Design review: a minibinder against alpha-ribazole phosphatase

The starting design is a 63-residue minibinder that lays its strands and C-terminal tail against alpha-ribazole phosphatase from Clostridiaceae. Every structure here is a prediction, and every statement about binding is inferred from those predictions, with nothing measured.

Target sequence: MTRFYFVRHGTTDSNVKGIYYGRTDSALNGRGILQAKDLCQTFSLVDFDEIYTSPMKRCRDTVEIITTKKEIRVEEKLVEMDFGLWEGMHYTECMKIYPKEYENWCSDYKKYTPPNGEKYTDFYDRIYHFYHNVLKELQGNILIVSHKGVLQLLISLLLNEDDSLFWNFDFMPGKYSILEKELNHCTVKNLNI

Starting design: PTEEEAEALAVKTVKRMTGRPEEPTVQDTHLRETENGEFFFHLVDGSLIRVRVATGEVTPIPI

Predicted structure:
């Protein structure tokens, strides 16, 4: 039996500004730090067997506040999508400066890529590789600290082995969600608690 | 839909995706004035939701 604890990093100032920031390395704000401290208290009686984090500062700071345990695995495949030239740009600026590209993105982000950004297929493939070669084989209590889009893809992979459920779930900053897997069956026990 | 009706659709969509009973707060709104028009609602949780003015079609946009 495996129990996954999915945590979206705590709040950053970029979250509230409507700014694209995938690979932009934003830090937690004061609210984000408090969110991680609340999670630390909530998890005080949970003994994690494995801990994985995105290398982004907002995720590393979140997980380091959550637990003082020494074996935190930094996983490059868990970084957010690279939004390329849209990094640091408000979505209305994207519309103004890149009107055709942004319209295409809104119509089919799986087909269209932000200028100089990461193709969705590359995003999917690296996260699928982590799912297939690491997550599927894990046992016990597993903590995953990552980003909204990455967690949306991971839950879809765990439930259905594809991305079809990507928009059926969302992940709130500083909340946690629990998935349980036994043999071939995965269930969502809690979402954003 | 009116802006108010479109906002209600965006809020309802985010509520269903998060599984939480709390009403998400809309942080800002933008009307893109193309041939058919589109409302964009940016919510405090970071979600970006597009609602087409002509149809009420709701589309979450990656951000």
């Amino acid at each position: 039996m495996t129990r996954f604890y999915f945590v979206r990093h705590g709040t950053t100032d970029s979250n509230v500004k409507g700014i694209y920031y995938g690979r932009t390395d934003s830090a937690l704000n004061g609210r984000g730090i408090l969110q991680a401290k609340d999670l630390c208290q909530t998890f005080s009686l949970v003994d994690f067997d494995e801990i994985y984090t995105s290398p982004m500062k907002r995720c590393r700071d979140t997980v380091e506040i959550i637990t003082t345990k020494k074996e935190i695995r930094v996983e490059e495949k868990l970084v957010e999508m690279d939004f390329g030239l849209w990094e640091g740009m408000h979505y209305t600026e994207c519309m103004k400066i890149y009107p055709k590209e942004y319209e295409n993105w809104c119509s089919d982000y799986k087909k269209y890529t932000p200028p100089n950004g990461e193709k969705y297929t590359d995003f999917y493939d690296r996260i699928y590789h982590f799912y297939h070669n690491v997550l599927k084989e894990l046992q016990g209590n597993i903590l995953i600290v990552s980003h909204k889009g990455v967690l949306q893809l991971l839950i879809s992979l765990l439930l259905n082995e594809d991305d079809s459920l990507f928009w059926n779930f969302d992940f709130m900053p500083g909340k946690y969600s629990i998935l349980e897997k036994e043999l071939n069956h995965c269930t969502v026990k809690n979402l954003n608690i | 839909p009116t802006e108010e009706e479109a906002e209600a659709l965006a809020v309802k969509t985010v509520k269903r995706m998060t599984g939480r009973p709390e009403e998400p707060t809309v942080q800002d709104t933008h009307l893109r004035e193309t041939e058919n028009g589109e409302f964009f609602f940016h919510l405090v949780d970071g979600s970006l939701i597009r609602v087409r003015v002509a149809t009420g079609e709701v589309t979450p946009i990656p951000i």

Binder His30, Phe40, His42 and Leu48 gather around target Tyr91, to which binder Asp28 hydrogen-bonds. The binder's tail, Pro60 to Ile63, lies against an aromatic patch that includes target Tyr20, Trp105, Tyr109 and Trp167. At the end of the binder's helix, Met17 and Thr18 meet target Trp167, Asp170 and Met172. Each variant is built on and compared with the incumbent, the best design so far, and is carried forward only if it ranks better.

1. I63F ranks far worse. Binder Ile63 packs against target Gly18, Tyr20 and Tyr91, whereas the phenylalanine settles elsewhere, among residues including target Met81, Phe83, Trp105 and Phe166. Binder Pro62 loses its backbone hydrogen bond to target Tyr20, and binder Gln27 leaves target Val16. The ring probably fits the original site poorly and pulls the tail out of place.

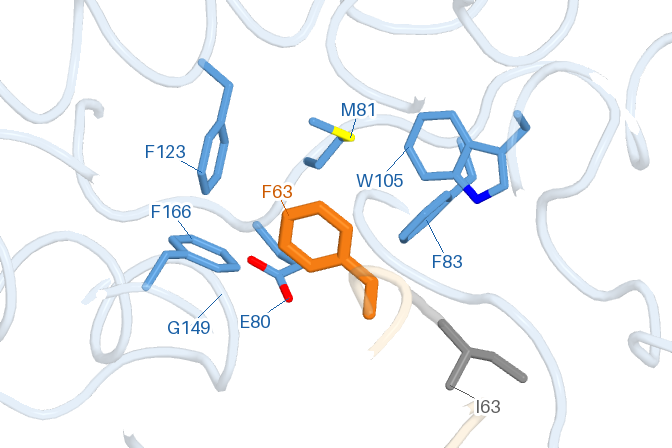
I63F near target Met81, Phe83, Trp105 and Phe166, with the old side chain gray, the new one orange and target residues blue. Only one of the repeated predictions is pictured each time, with dashes for its possible hydrogen bonds; the description keeps to bonds found in a majority of the models.

2. P62A + I63V is a large predicted loss. Binder Pro62 normally rests on target Trp105, Tyr109 and Trp167, next to the Ile63 contact, and the variant has no reliable placement on the target. Both replacements remove nonpolar surface from the tail, which may loosen it, but their effects cannot be separated.

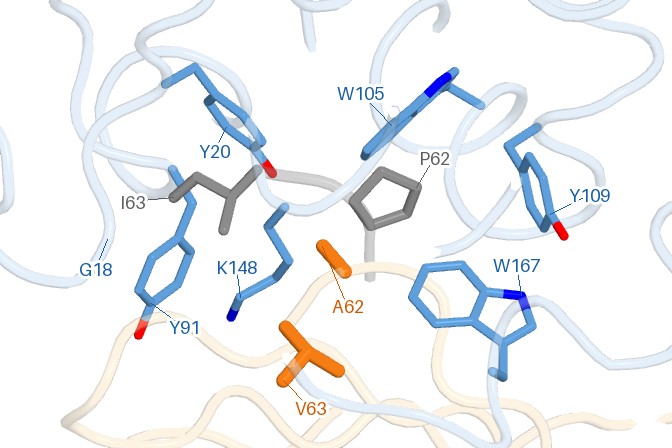
P62A + I63V with target Tyr20, Tyr91, Trp105, Tyr109 and Trp167.

3. F40Y + I63V is predicted to impair binding severely. The prediction again fails to settle on a binding mode. Tyrosine adds a hydroxyl where binder Phe40 meets target Tyr91, Met95 and Cys106, and valine shortens the terminal side chain. Sharing I63V with variant 2 makes that replacement a suspect, though it is not tested alone.

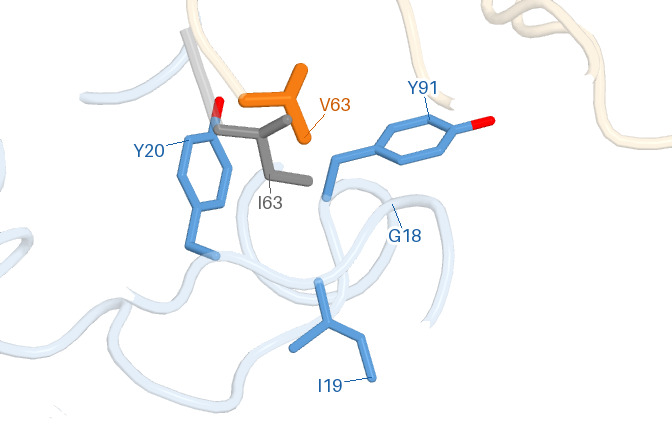
I63V with target Gly18, Ile19, Tyr20 and Tyr91.

4. Q27E + R32K is a much poorer predicted binder. Binder Gln27 packs on target Val16 and hydrogen-bonds to its backbone, while glutamate only grazes it. Binder Lys32 trades arginine's hydrogen bond to the backbone of target Pro99 for a salt bridge with target Glu103, and binder Asp45 loses its bond to target Arg8. An exposed salt bridge competes with water and may repay little of what is lost.

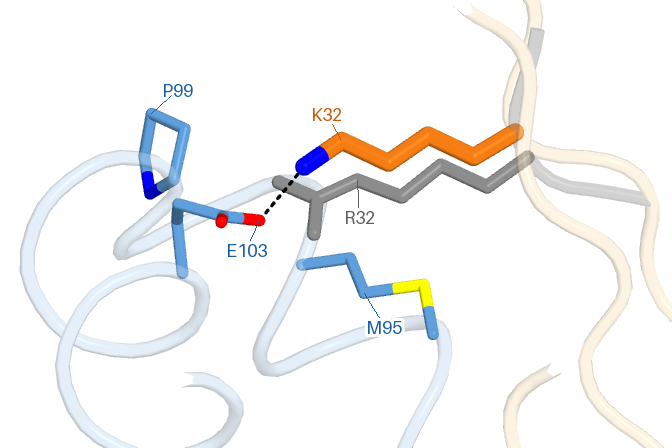
R32K with target Met95, Pro99 and Glu103.

5. R32L + I61K ranks far below the incumbent. Leucine cannot donate the hydrogen bond that binder Arg32 makes to target Pro99, and lysine puts a charge where binder Ile61 packs on target Cys106. Either could be costly, and with no dependable model of the complex the cause stays open.

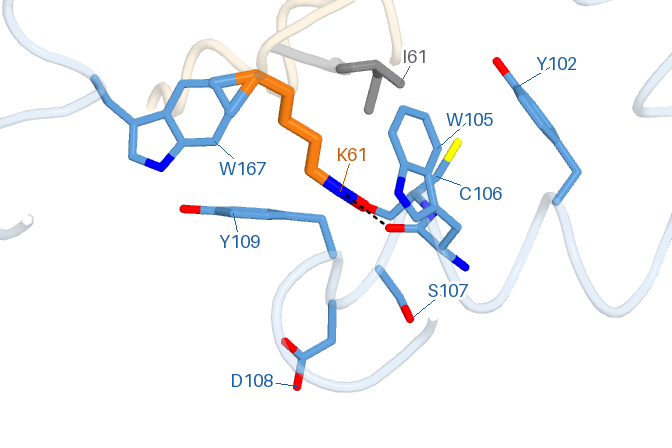
I61K with target Trp105, Cys106, Tyr109 and Trp167.

6. R32Y is predicted to destabilize the complex greatly. This single replacement removes the arginine that bonds to target Pro99 and leaves the binder's position uncertain. An aromatic ring at binder position 32 is evidently not sufficient in itself.

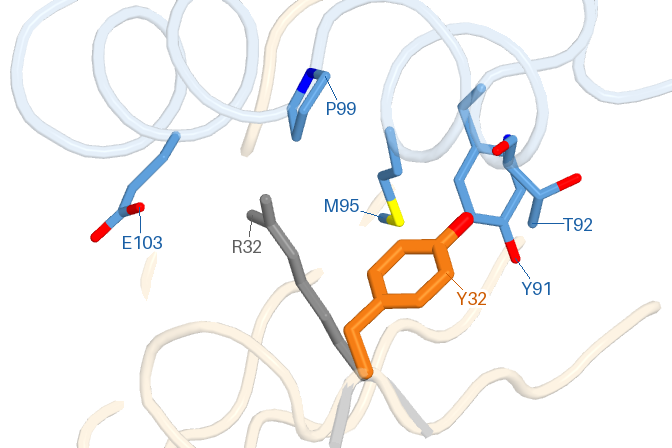
R32Y, laid onto the earlier design's pose, with target Met95, Pro99 and Glu103.

7. Q27E + R32W ranks better and becomes the incumbent. Binder Trp32 gives up the backbone hydrogen bond but spreads across target Met95, Pro99, Tyr102 and Glu103, and binder Thr34 now also touches Glu103. Binder Glu27 again only brushes target Val16, and binder Pro62 loses its bond to target Trp105. Variant 4 differs only at position 32, so tryptophan accounts for the advantage over that lysine design. The broad indole probably covers this helical surface in a way that leucine and tyrosine cannot.

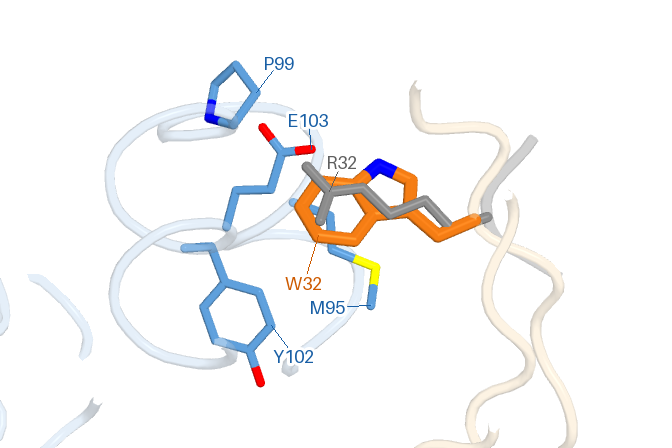
R32W with target Met95, Pro99, Tyr102 and Glu103.

8. H30V is a predicted gain and is carried forward. Binder Val30 keeps histidine's packing on target Tyr91 and Thr92 but no longer reaches Met95. Binder Thr34 and Asn36 gain hydrogen bonds to target Glu103, binder Glu27 meets target Lys17, and binder Phe40 leaves target Tyr91 and Met95. Valine is compact and favors strands, so it may let the sheet reseat more comfortably.

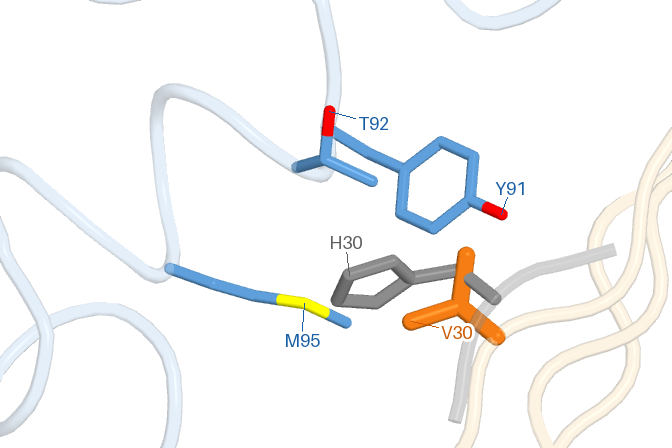
H30V with target Tyr91, Thr92 and Met95.

9. F41I + I63S is predicted to impair binding heavily. In the incumbent, binder Phe41 covers target Met95 and Cys106, and binder Ile63 still sits against target Gly18, Tyr20 and Tyr91. The variant shrinks one nonpolar contact and makes the other small and polar, and no convincing complex emerges. Either replacement could be responsible.

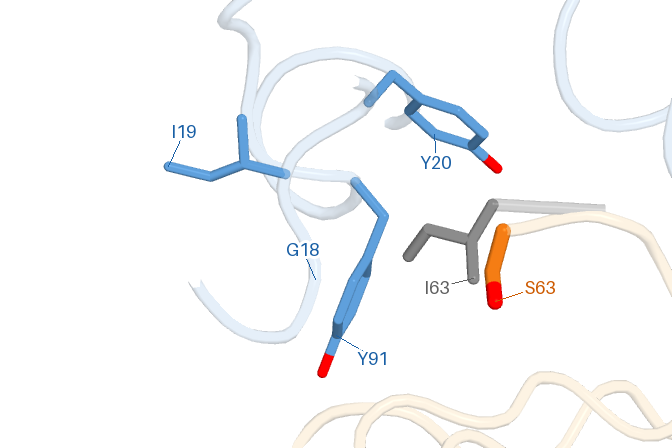
I63S with target Gly18, Ile19, Tyr20 and Tyr91.

10. E35R + T59V ranks far worse. Binder Glu35 and Thr59 only skim target Glu103 and Cys106, respectively, yet the variant cannot be placed with confidence. Arginine might seem a natural partner for Glu103, and these marginal contacts do not explain the result.

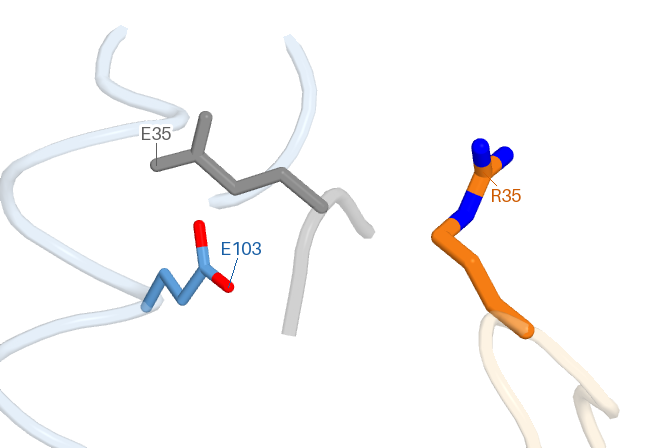
E35R, laid onto the earlier design's pose, with target Glu103.

11. D28E + H42F is predicted to improve binding and takes over as the incumbent. Binder Asp28 hydrogen-bonds to target Tyr91, and the longer glutamate reaches both Tyr91 and His90. Binder position 42 by now has no persistent target contact, as either histidine or phenylalanine. The added reach is the visible explanation, but Phe42 could help within the binder's fold, so the credit stays with the pair.

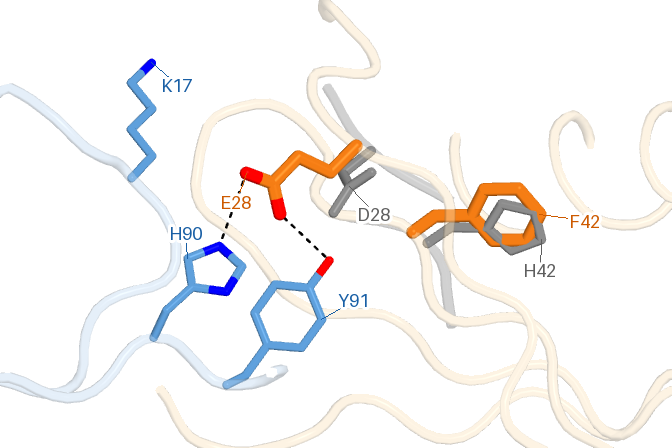
D28E + H42F with target Lys17, His90 and Tyr91.

12. M17Y + W32R is a poorer predicted binder. Binder Tyr17 keeps methionine's packing on target Trp167 and backbone bond to Asp170, adding contact with Asn168 and a hydrogen bond to the Trp167 backbone. Binder Arg32 bonds to the backbone of target Met95 and Pro99 and forms a salt bridge with Glu103, but of tryptophan's packing it keeps only Met95. The added polar contacts may not make up for the lost indole, although Tyr17 could contribute to the loss.

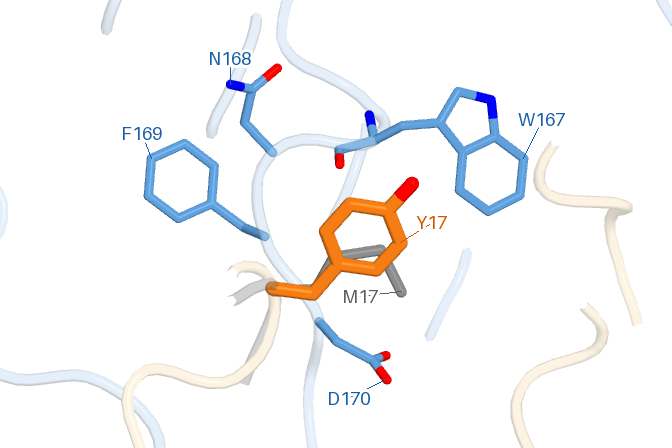
M17Y with target Trp167, Asn168, Phe169 and Asp170.

13. E28V + R50L is a large predicted loss. Binder Val28 cannot make glutamate's hydrogen bonds to target His90 and Tyr91, while binder position 50 is only at the fringe of target Cys106 before and after. Binder Glu27 also parts from target Lys17, and binder Trp32 from target Pro99. Losing the carboxylate at position 28 is the likelier cause, though it is not isolated.

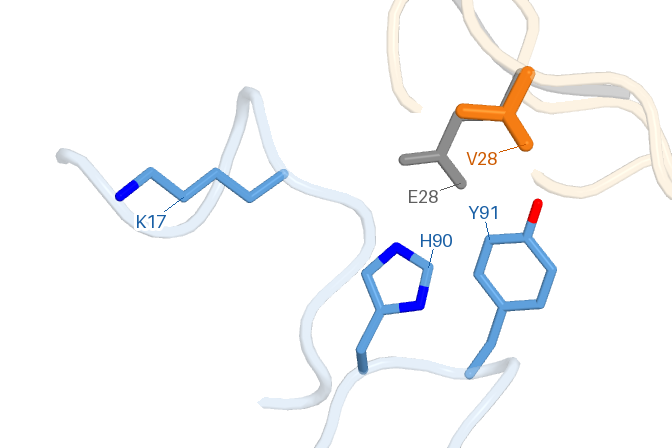
E28V with target Lys17, His90 and Tyr91.

14. L43F ranks about level with the incumbent. Binder Phe43 retains leucine's packing on target Lys17 and Gly18 and extends to Tyr91. Binder Gly46 gains a backbone bond to target Lys148, but the salt bridge from binder Glu27 to target Lys17 disappears. The site seems to accept a ring without rewarding it, and Leu43 stays.

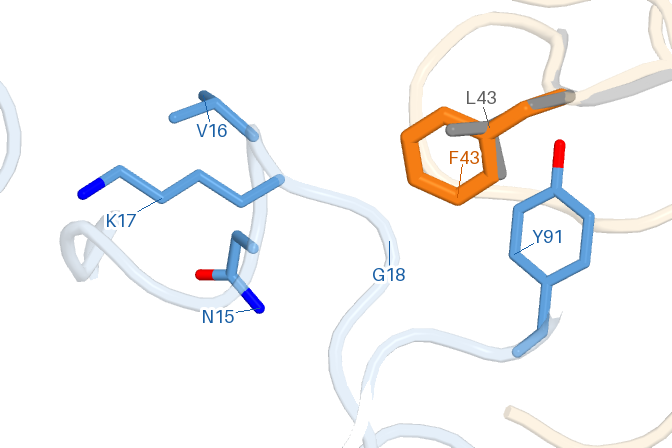
L43F with target Lys17, Gly18 and Tyr91.

15. N36H leaves predicted binding essentially unchanged. Binder His36 packs against target Glu103 and hydrogen-bonds to it, just as asparagine does. Both side chains can donate to a carboxylate, which probably makes them interchangeable here.

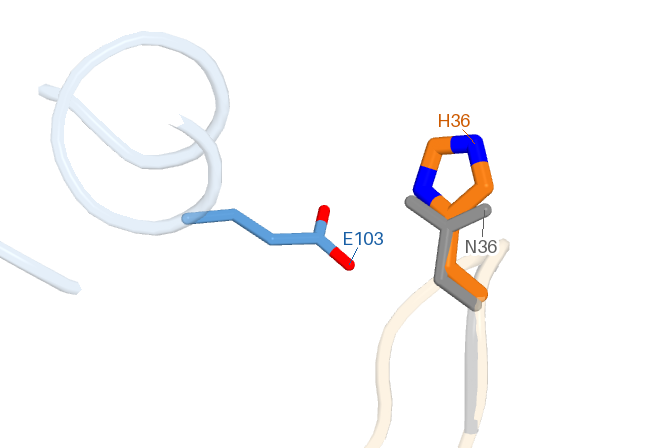
N36H with target Glu103.

16. E35K + P62L is neither a predicted gain nor a loss. Binder position 35 has no lasting target contact with either charge. Binder Leu62 keeps proline's packing on target Trp105, Tyr109 and Trp167, reaches Met81 and Phe166, and adds a backbone bond to Trp105. The pocket appears to have room for leucine, but the extra contact brings this pair no advantage.

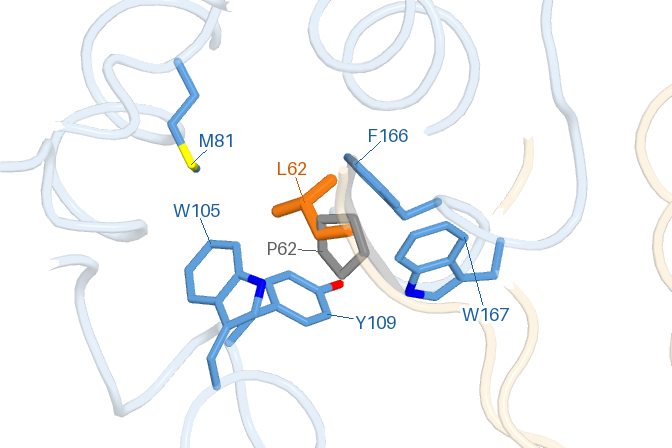
P62L with target Met81, Trp105, Tyr109, Phe166 and Trp167.

17. E27A + L48I ranks about the same. Alanine removes the packing and salt bridge between binder Glu27 and target Lys17, while binder Ile48 touches target Tyr91 as leucine does. Binder Ile63 shifts from target Tyr91 toward Ile19. The salt bridge appears dispensable, unless Ile48 compensates for it.

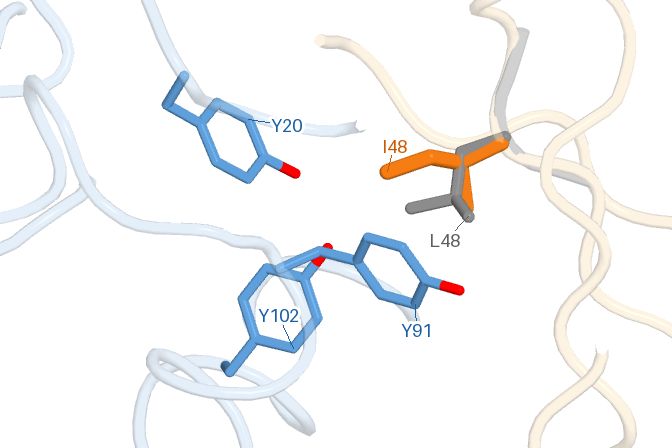
L48I with target Tyr20, Tyr91 and Tyr102.

18. M17I makes no clear difference to predicted binding. Binder Ile17 exchanges methionine's packing on target Trp167 for contact with Asn168, Phe169 and Asp170. The backbone hydrogen bond to target Asp170 persists, as it does with tyrosine, suggesting that this contact depends little on the side chain.

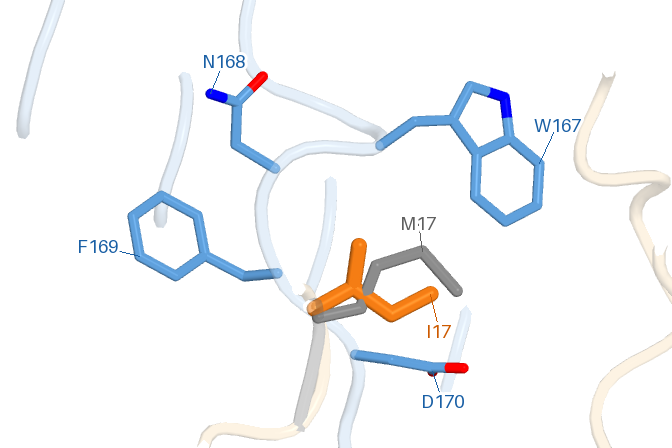
M17I with target Trp167, Asn168, Phe169 and Asp170.

The best design overall is variant 11, which carries Q27E + D28E + H30V + R32W + H42F. It ranks far better than the start, and its interface is predicted with confidence.

Final design: PTEEEAEALAVKTVKRMTGRPEEPTVEETVLWETENGEFFFFLVDGSLIRVRVATGEVTPIPI

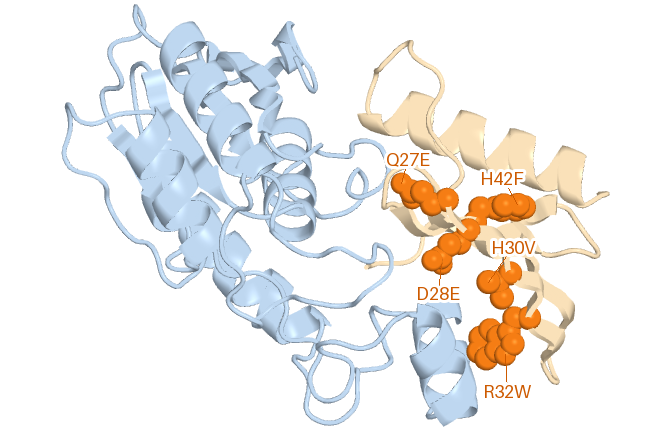
The whole final complex, with the target pale blue, the binder pale orange and the side chains that differ from the start as orange spheres.

The predictions favor a binder whose first strand fits the target surface from His90 to Glu103. That means glutamate at binder position 28 to reach target His90 and Tyr91, a compact valine at 30 against Tyr91 and Thr92, and tryptophan at 32 across Met95, Pro99 and Tyr102. Hydrogen-bond donors at binder positions 34 and 36 meet target Glu103, while binder Phe41 covers target Met95 and Cys106.

They also favor a nonpolar tail, with proline or leucine at binder position 62 among target Trp105, Tyr109 and Trp167, and isoleucine at 63 beside target Gly18, Tyr20 and Tyr91. Every variant that changes Ile63 ranks far worse, though only phenylalanine is tested alone. Binder positions 17, 36 and 43 tolerate the conservative replacements tried, and position 27 appears flexible too.

The changes to avoid, on these predictions, are resizing Ile63, removing the carboxylate at binder position 28, and giving up Trp32 for a smaller or charged side chain. An added salt bridge or a wider spread of contacts is not in itself a sign of better predicted binding to this target.